Designing a nanobody against a Nocardia YwqK family antitoxin

The starting design is a 121-residue nanobody that sits with all three CDR loops against a YwqK family antitoxin from Nocardia, or possibly one domain of that protein. Every structure and outcome here comes from prediction rather than measurement, so real binding may differ.

Target sequence: MTETARIFSLNGDEMLRVNAEELVEADYDDKYDFYYQGQPFTGEMIETTSDGEMIGVTTYRDGVPDGPEREWYPDGSLRLEGQSKNGDPVGEWREWHPNGQISRQQRFGTGGVSLWQKHWDENGQLIWDTED

Starting nanobody: QVQLVESGGGSVQAGGSLRLSCAASGYLFRPFVMAWFRQAPGKGDERVAVIKTRFGKTNYADSVKGRFTISQDNAKNTVYLQMNSLKPEDTALYYCASGPYRDRDEDDYNWGQGTQVTVSS

The two are predicted to dock like this:
Amino acid sequence: MTETARIFSLNGDEMLRVNAEELVEADYDDKYDFYYQGQPFTGEMIETTSDGEMIGVTTYRDGVPDGPEREWYPDGSLRLEGQSKNGDPVGEWREWHPNGQISRQQRFGTGGVSLWQKHWDENGQLIWDTED
Amino acid sequence: QVQLVESGGGSVQAGGSLRLSCAASGYLFRPFVMAWFRQAPGKGDERVAVIKTRFGKTNYADSVKGRFTISQDNAKNTVYLQMNSLKPEDTALYYCASGPYRDRDEDDYNWGQGTQVTVSS
């Protein structure tokens, strides 16, 4: 059994880092995503490939996403980044193609409401824009 | 905007099986849930199955539990509904939905146009 690692957050607080496979997923109609040891999870949830490479990290507070989130391609290049507050996405979220070109940008407003998004192909051409 | 396109509907005799597909076109930014709804003539909408997309947790209406299975293929941006042991009361327009947020306000969902399932006795 792999032990849960502890790390410090950006504010210096001790934070658990737990693989998603070790968390208890809440039921659909529960407002929380995960429990850990009977409590709504607080810490960093990580996702790994079968070979153990980290491909995702999501910051949780009280069972819902709160703080930064990042995902990577297996080669270590960034695939997605954004942040959440009280379980809702906020601000700008970005995704990239494997070649490093931006593939999506989406902005969220109050309460996680999507305000707009843009999509680009692998050559950097804008192929979708909800504001048009 | 996400566009959801259902397929796999049709006519089948009671006891038969069908598999519905819902393919997302455009960019689908990791919705909180994907769901199948149905609307039978003269009835309101019924959510028959739902899946939390990140980790695959599912929930079913009592009326279909044990007979229907929702699943997903994130590489293809597709969700499925396997419908076994079909009954005439399963006759309905089946449509998929994506809920992008963890709140349960269906006004924010993306909706497909639906595919008809008809089960004859």

Residues are numbered sequentially along each chain, not by an antibody scheme. In the binder's CDR1, Tyr27 rests on target His119, Phe29 lies against Trp93 and Phe108, and Arg30 forms salt bridges with Glu69 and Glu71. Framework Arg47 joins Val50, Lys52 and Asn59 of CDR2 around target Tyr28, while Arg54 and Phe55 meet the target's strands. CDR3 reaches the target's loops through Tyr101 and Arg102.

Each trial changes the binder and is compared with the working design, the best so far.

Trial 1. Q: Does Asp103→Thr in CDR3 show enhanced predicted affinity over the starting design? A: No, it is comparable. Neither side chain holds a steady contact with the target, so removing the negative charge appears to matter little. Elsewhere, binder Phe55 gains packing on target Glu47, while binder Arg47 and Lys52 lose hydrogen bonds. The starting design stays.

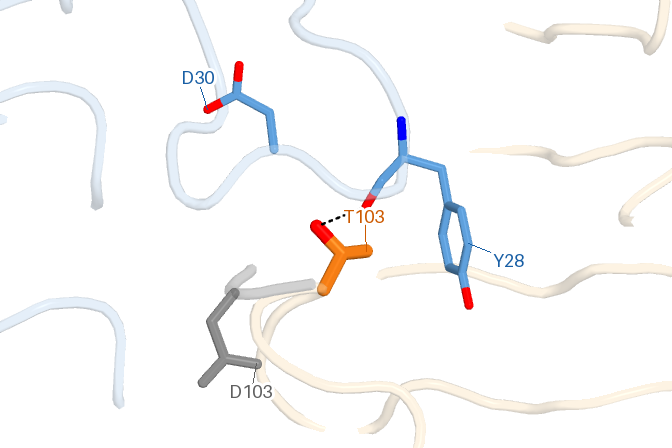
Asp103→Thr near target Tyr28 and Asp30, with the old binder laid onto the new pose, the old side chain gray, the new one orange and target residues blue. The close-ups each come from a single predicted structure, whose polar contacts are dashed; the discussion ignores those that don't recur across predictions.

Trial 2. Q: Could Arg102→Val in CDR3 weaken the interaction? A: Yes, it is predicted to. The arginine forms a salt bridge with target Asp33, hydrogen-bonds to the backbone of Lys31 and Gly87, and lies against Val64 and Gly87. Valine's short, nonpolar side chain cannot make those polar bonds, which may be why the variant has no reliable placement. It is dropped.

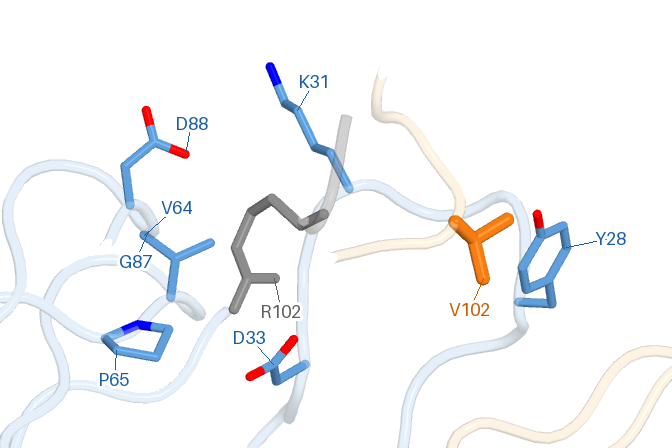
Arg102→Val laid onto the earlier pose, among target Lys31, Asp33, Val64 and Gly87.

Trial 3. Q: Is Arg54→Phe in CDR2 worth pursuing for binding? A: No, it is expected to bind worse. Arg54 hydrogen-bonds to target Thr58 and pairs with Glu69 on an acidic stretch of strands. A phenyl ring offers that surface neither a charge nor a hydrogen bond donor, and the complex becomes uncertain. Arg54 stays.

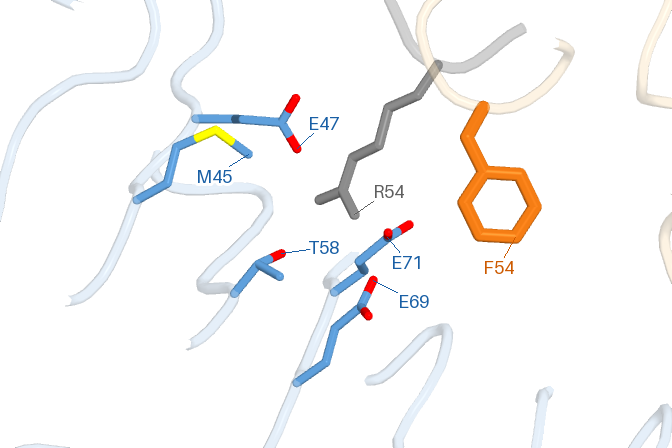
Arg54→Phe beside target Glu47, Thr58, Glu69 and Glu71.

Trial 4. Q: What are Arg54→Leu and Asn59→Phe in CDR2, with Arg102→Lys in CDR3, likely to do to binding? A: Likely diminish it. Leucine cannot keep the salt bridge to target Glu69, phenylalanine adds bulk where Asn59 meets target Tyr28, and lysine retains Arg102's charge but not its broad hydrogen-bonding head. No dependable pose emerges, and the blame cannot be assigned to one change. None is kept.

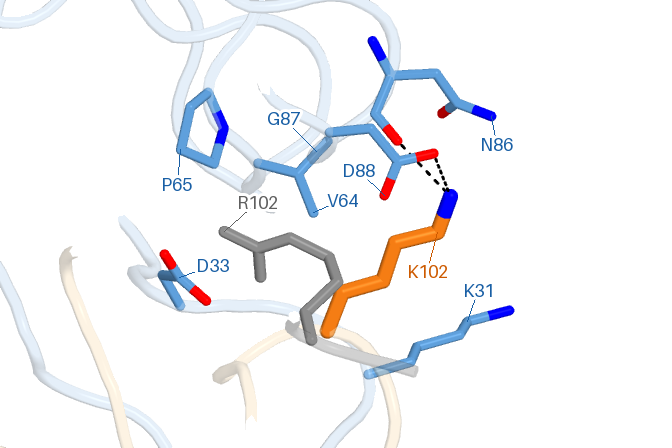
Arg102→Lys near target Lys31, Asp33, Val64 and Gly87.

Trial 5. Q: Does Tyr109→Val in CDR3 raise the modelled affinity above the working design's? A: No, the two are comparable. Neither residue touches the target consistently, so the ring seems dispensable here. Binder Arg102 trades its bond to the backbone of target Lys31 for packing on Pro65, and binder Arg30 comes near the like charge of target Arg79. The change is left behind.

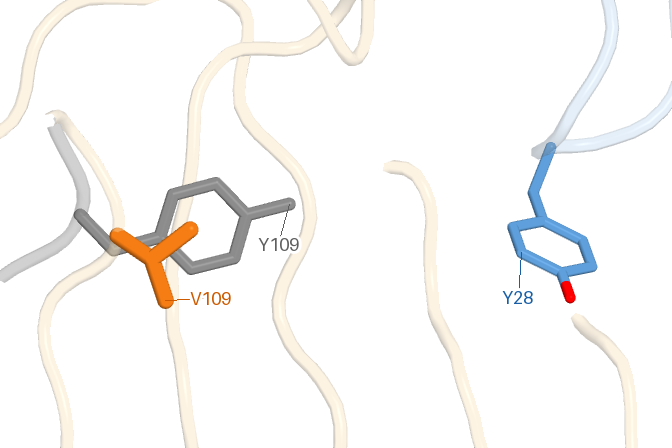
Tyr109→Val shown with target Tyr28.

Trial 6. Q: Could Arg54→Gly and Phe55→Leu in CDR2, with Tyr101→Phe in CDR3, weaken the interaction? A: Yes, they likely do. Glycine removes the side chain that binds target Thr58 and Glu69. Leucine replaces the ring lying on target Phe34 and Met45, and phenylalanine lacks the hydroxyl of the tyrosine resting on target Val113. The variant cannot be placed with confidence and is discarded. Losing Arg54 might suffice to explain this, but the effects are not separated.

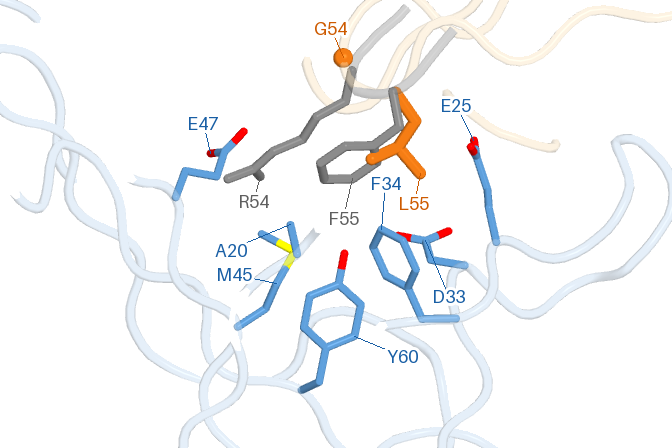
Arg54→Gly and Phe55→Leu laid onto the earlier pose, near target Phe34, Met45 and Glu47.

Trial 7. Q: Is Phe32→Arg in CDR1 worth pursuing? A: Not for binding, which is predicted to stay about the same. The phenylalanine only grazes target Asp33. Arginine also brushes Pro65, Glu69 and Gly87 but forms no steady salt bridge, and binder Arg102 loses its own with Asp33. A positive charge near acidic residues is apparently not enough. Phe32 stays for now, as does the rest of the working design.

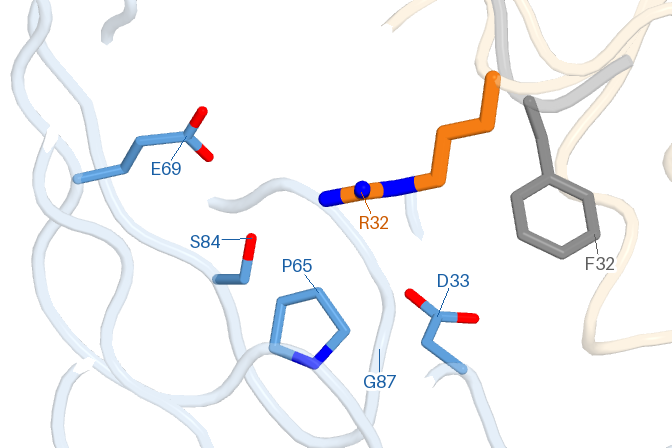
Phe32→Arg near target Asp33, Pro65, Glu69 and Gly87.

Trial 8. Q: What is Arg54→Thr likely to do to binding? A: Likely diminish it. Threonine can hydrogen-bond, but it is uncharged and probably too short to reach target Thr58 and Glu69 as arginine does. The pose turns uncertain, suggesting that polarity alone does not serve here. The change is set aside.

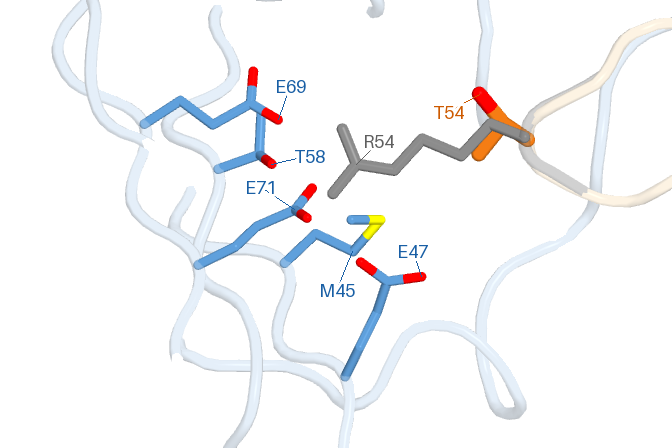
Arg54→Thr laid onto the earlier pose, facing target Thr58, Glu69 and Glu71.

Trial 9. Q: Does Arg102→Tyr show enhanced predicted affinity? A: No, it is diminished, with no trustworthy pose. Tyrosine gives up the salt bridge to target Asp33, and its rigid ring may fit poorly among the loops whose backbone arginine binds. Like valine, it is a largely hydrophobic residue in a polar site. It is not kept.

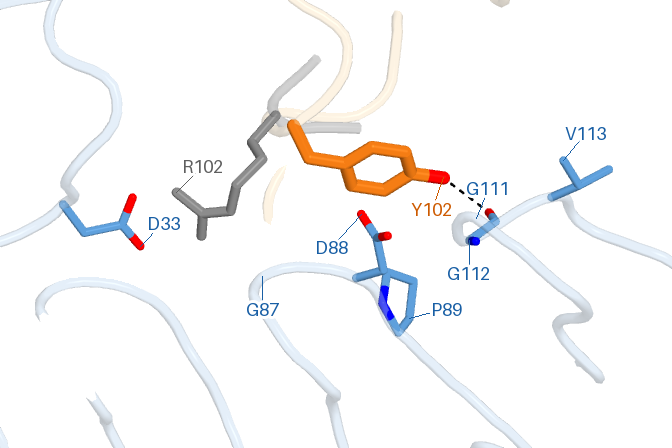
Arg102→Tyr near target Asp33, Gly87, Pro89 and Val113.

Trial 10. Q: Could Arg104→Ile in the binder's CDR3 weaken the interaction? A: Unlikely; it should stay similar. The arginine only skims target Asp29, so there is little to lose. Isoleucine packs against that residue, and the backbone of binder Leu28 gains a hydrogen bond to the target's own Arg104. These additions bring no clear predicted benefit, and the working design stands.

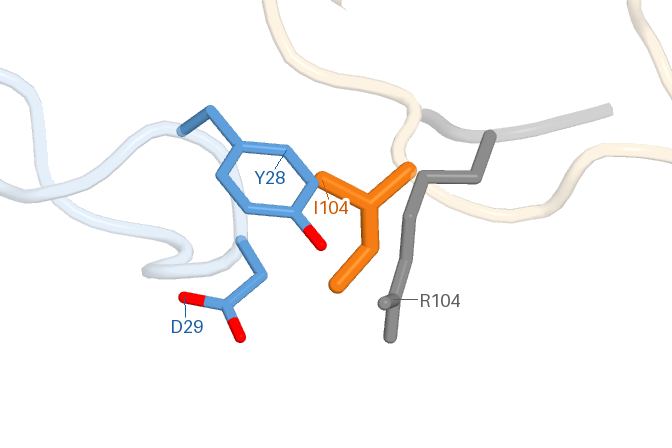
Binder Arg104→Ile beside target Tyr28 and Asp29.

Trial 11. Q: Is the combination of Phe32→Asn in CDR1 with Asp103→Thr and Tyr109→Trp in CDR3 worth pursuing? A: Yes, it is predicted to bind better. The changed residues' contacts do not explain why: position 32 still just grazes target Asp33, and the other two make no steady contact. The effect may be indirect, since binder Arg30 now packs on target Leu80, while binder Lys52 packs on Glu25 and moves its backbone partner from Asp27 to Ala26. Asp103→Thr alone was neutral, and no single change can be credited. All three enter the working design.

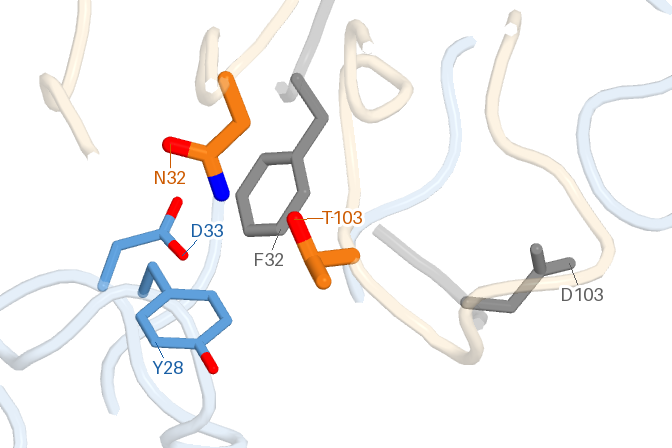
Phe32→Asn and Asp103→Thr with target Tyr28 and Asp33.

Trial 12. Q: What is Arg102→Asn likely to do to binding? A: Likely enhance it. In the current working design, Arg102 no longer makes its original polar bonds and merely packs on target Gly87. Asparagine does the same, so the contacts leave the gain unexplained. A compact amide may suit these polar loops better than valine or tyrosine, though those were tried while arginine still had bonds to lose. Asn102 is carried forward.

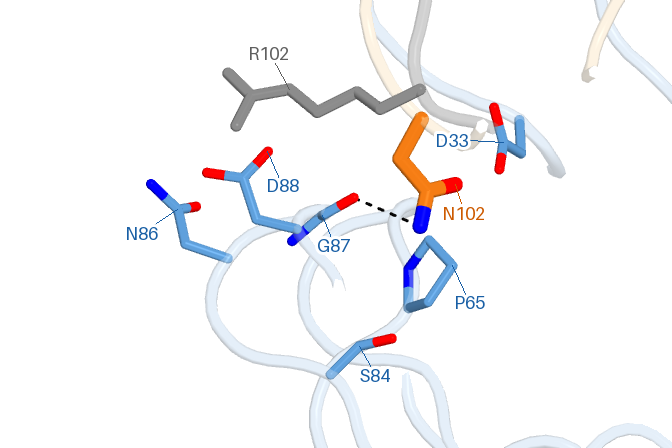
Arg102→Asn near target Asp33, Pro65 and Gly87.

Trial 13. Q: Does Tyr27→Leu in CDR1, with Lys52→Tyr and Arg54→Ile in CDR2, enhance the modelled affinity? A: No, it is greatly diminished, and no convincing pose remains. In the working design, Tyr27 hydrogen-bonds to target Glu95 and Arg104, Lys52 forms a salt bridge with Glu25, and Arg54 pairs with Glu47 and Glu69. Removing a hydroxyl and both positive charges plausibly loosens several anchors at once, though their shares are unknown. The set is rejected.

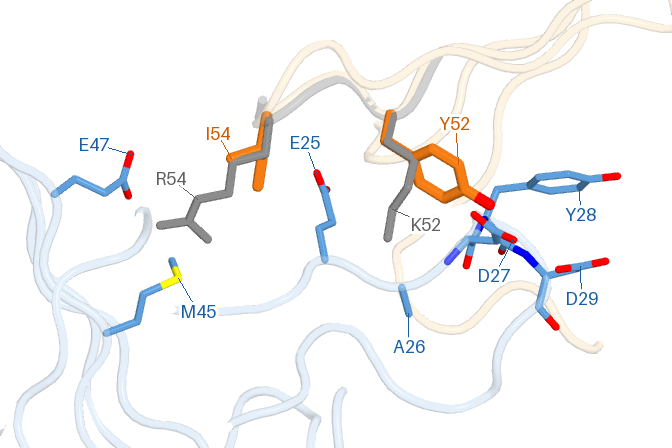
Lys52→Tyr and Arg54→Ile laid onto the earlier pose, near target Glu25, Tyr28 and Glu47.

Trial 14. Q: Could Pro31→Arg in CDR1 weaken the interaction? A: Unlikely; it should strengthen it. Proline has no steady contact, whereas arginine lies on target Pro65, forms a salt bridge with Glu69 and hydrogen-bonds to Ser84. Unlike arginine at position 32, it engages the acidic patch directly, which probably explains the gain. Binder Arg54 picks up Glu71 and lets go of Thr58, and binder Tyr27 shifts from His119 to Gln106 and Gln117. Arg31 joins the working design.

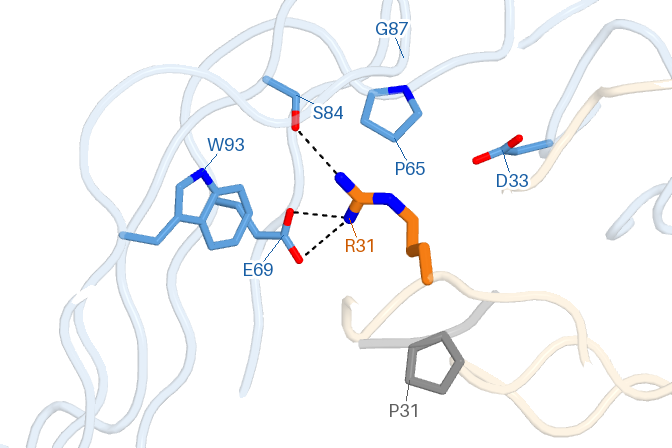
Pro31→Arg beside target Pro65, Glu69 and Ser84.

Trial 15. Q: Are Tyr27→Glu in CDR1, Phe55→Met in CDR2 and Tyr101→Phe in CDR3 worth pursuing together? A: No, predicted binding is far worse. Tyr27 lies across target Arg104, Gln106, Phe108 and Gln117, Phe55 covers Glu25, Phe34, Met45 and Glu47, and Tyr101 rests on Asp33. Glutamate and methionine lack the flat rings that probably suit those first two surfaces, and phenylalanine drops a hydroxyl. The pose is too uncertain to show which loss matters most, and none of the changes is kept.

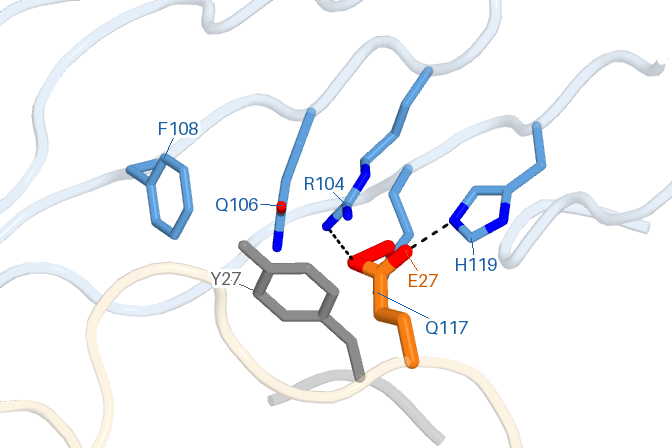
Tyr27→Glu against target Arg104, Gln106, Phe108 and Gln117.

Trial 16. Q: What is Arg54→Thr likely to do to binding now that Arg31 is present? A: Likely diminish it again. Arg54 bridges to target Glu47 and Glu71, while threonine holds no steady contact. This time the binder keeps a pose, and its Phe55 gains packing on target Ala20, but that seems a poor exchange for the salt bridges. Arg54 stays.

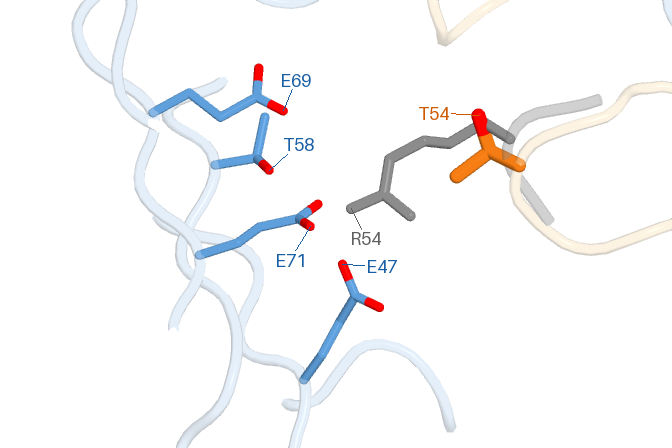
Arg54→Thr near target Glu47, Thr58, Glu69 and Glu71.

Trial 17. Q: Does Phe55→Gly show enhanced predicted affinity over the working design? A: No, it is diminished. The ring's packing on target Glu25, Phe34, Met45 and Glu47 shrinks to a faint touch on Glu25. Binder Arg54 gains a salt bridge to Glu69 and binder Glu106 a hydrogen bond to Tyr28, but these apparently cannot make up for uncovering the hydrophobic patch. Phe55 stays.

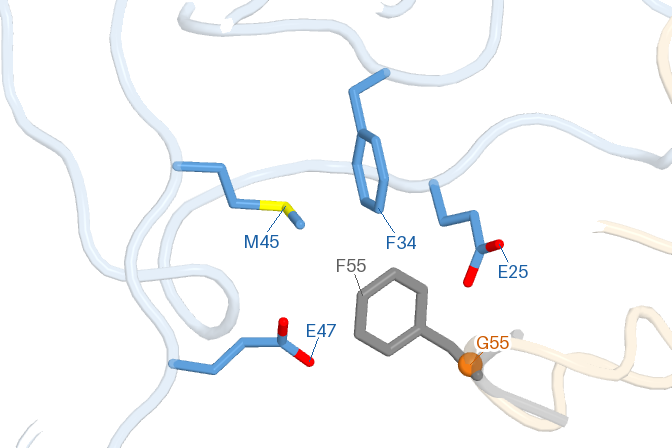
Phe55→Gly beside target Glu25, Phe34, Met45 and Glu47.

The best design overall comes from trial 14 and carries Pro31→Arg, Phe32→Asn, Arg102→Asn, Asp103→Thr and Tyr109→Trp. It is predicted to bind far better than the start, with a confidently modelled interface.

Final nanobody: QVQLVESGGGSVQAGGSLRLSCAASGYLFRRNVMAWFRQAPGKGDERVAVIKTRFGKTNYADSVKGRFTISQDNAKNTVYLQMNSLKPEDTALYYCASGPYNTRDEDDWNWGQGTQVTVSS

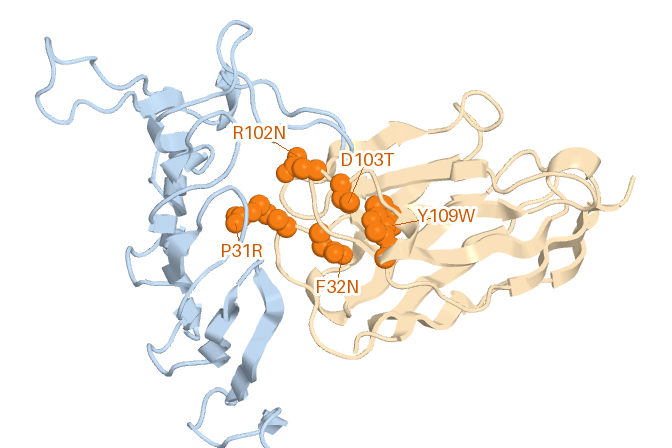
The whole final complex, with the target pale blue, the binder pale orange and side chains that differ from the start as orange spheres.

So what does this target want? The predictions favor long, positive side chains facing its glutamates: binder Arg30, Arg31 and Arg54 share target Glu47, Glu69 and Glu71. Position 54 has the most support, since every variant lacking its arginine fares worse.

They also favor aromatic cover, with binder Phe55 on target Phe34 and Met45, Tyr27 on Gln106 and Phe108, and Phe29 on Pro89, Trp93 and Phe108. Only Phe55 is tested alone, and Phe29 is never changed.

Along the target's loop from Glu25 to Asp33, the models favor polar partners and close packing. Binder Lys52 and Lys57 pair with Glu25 and Asp27, while Val33, Arg47, Val50 and Trp109 surround target Tyr28. In the final model, the small amide of binder Asn102 sits in this loop, with the residue hydrogen-bonding to Asp33 and the nearby backbone.

The predictions argue against uncharged residues at binder position 54, valine or tyrosine at 102, and stripping the rings from 55 or, less certainly, 27. Positions 32, 103, 104 and 109 tolerate the single changes tried, but none of those improves predicted binding on its own.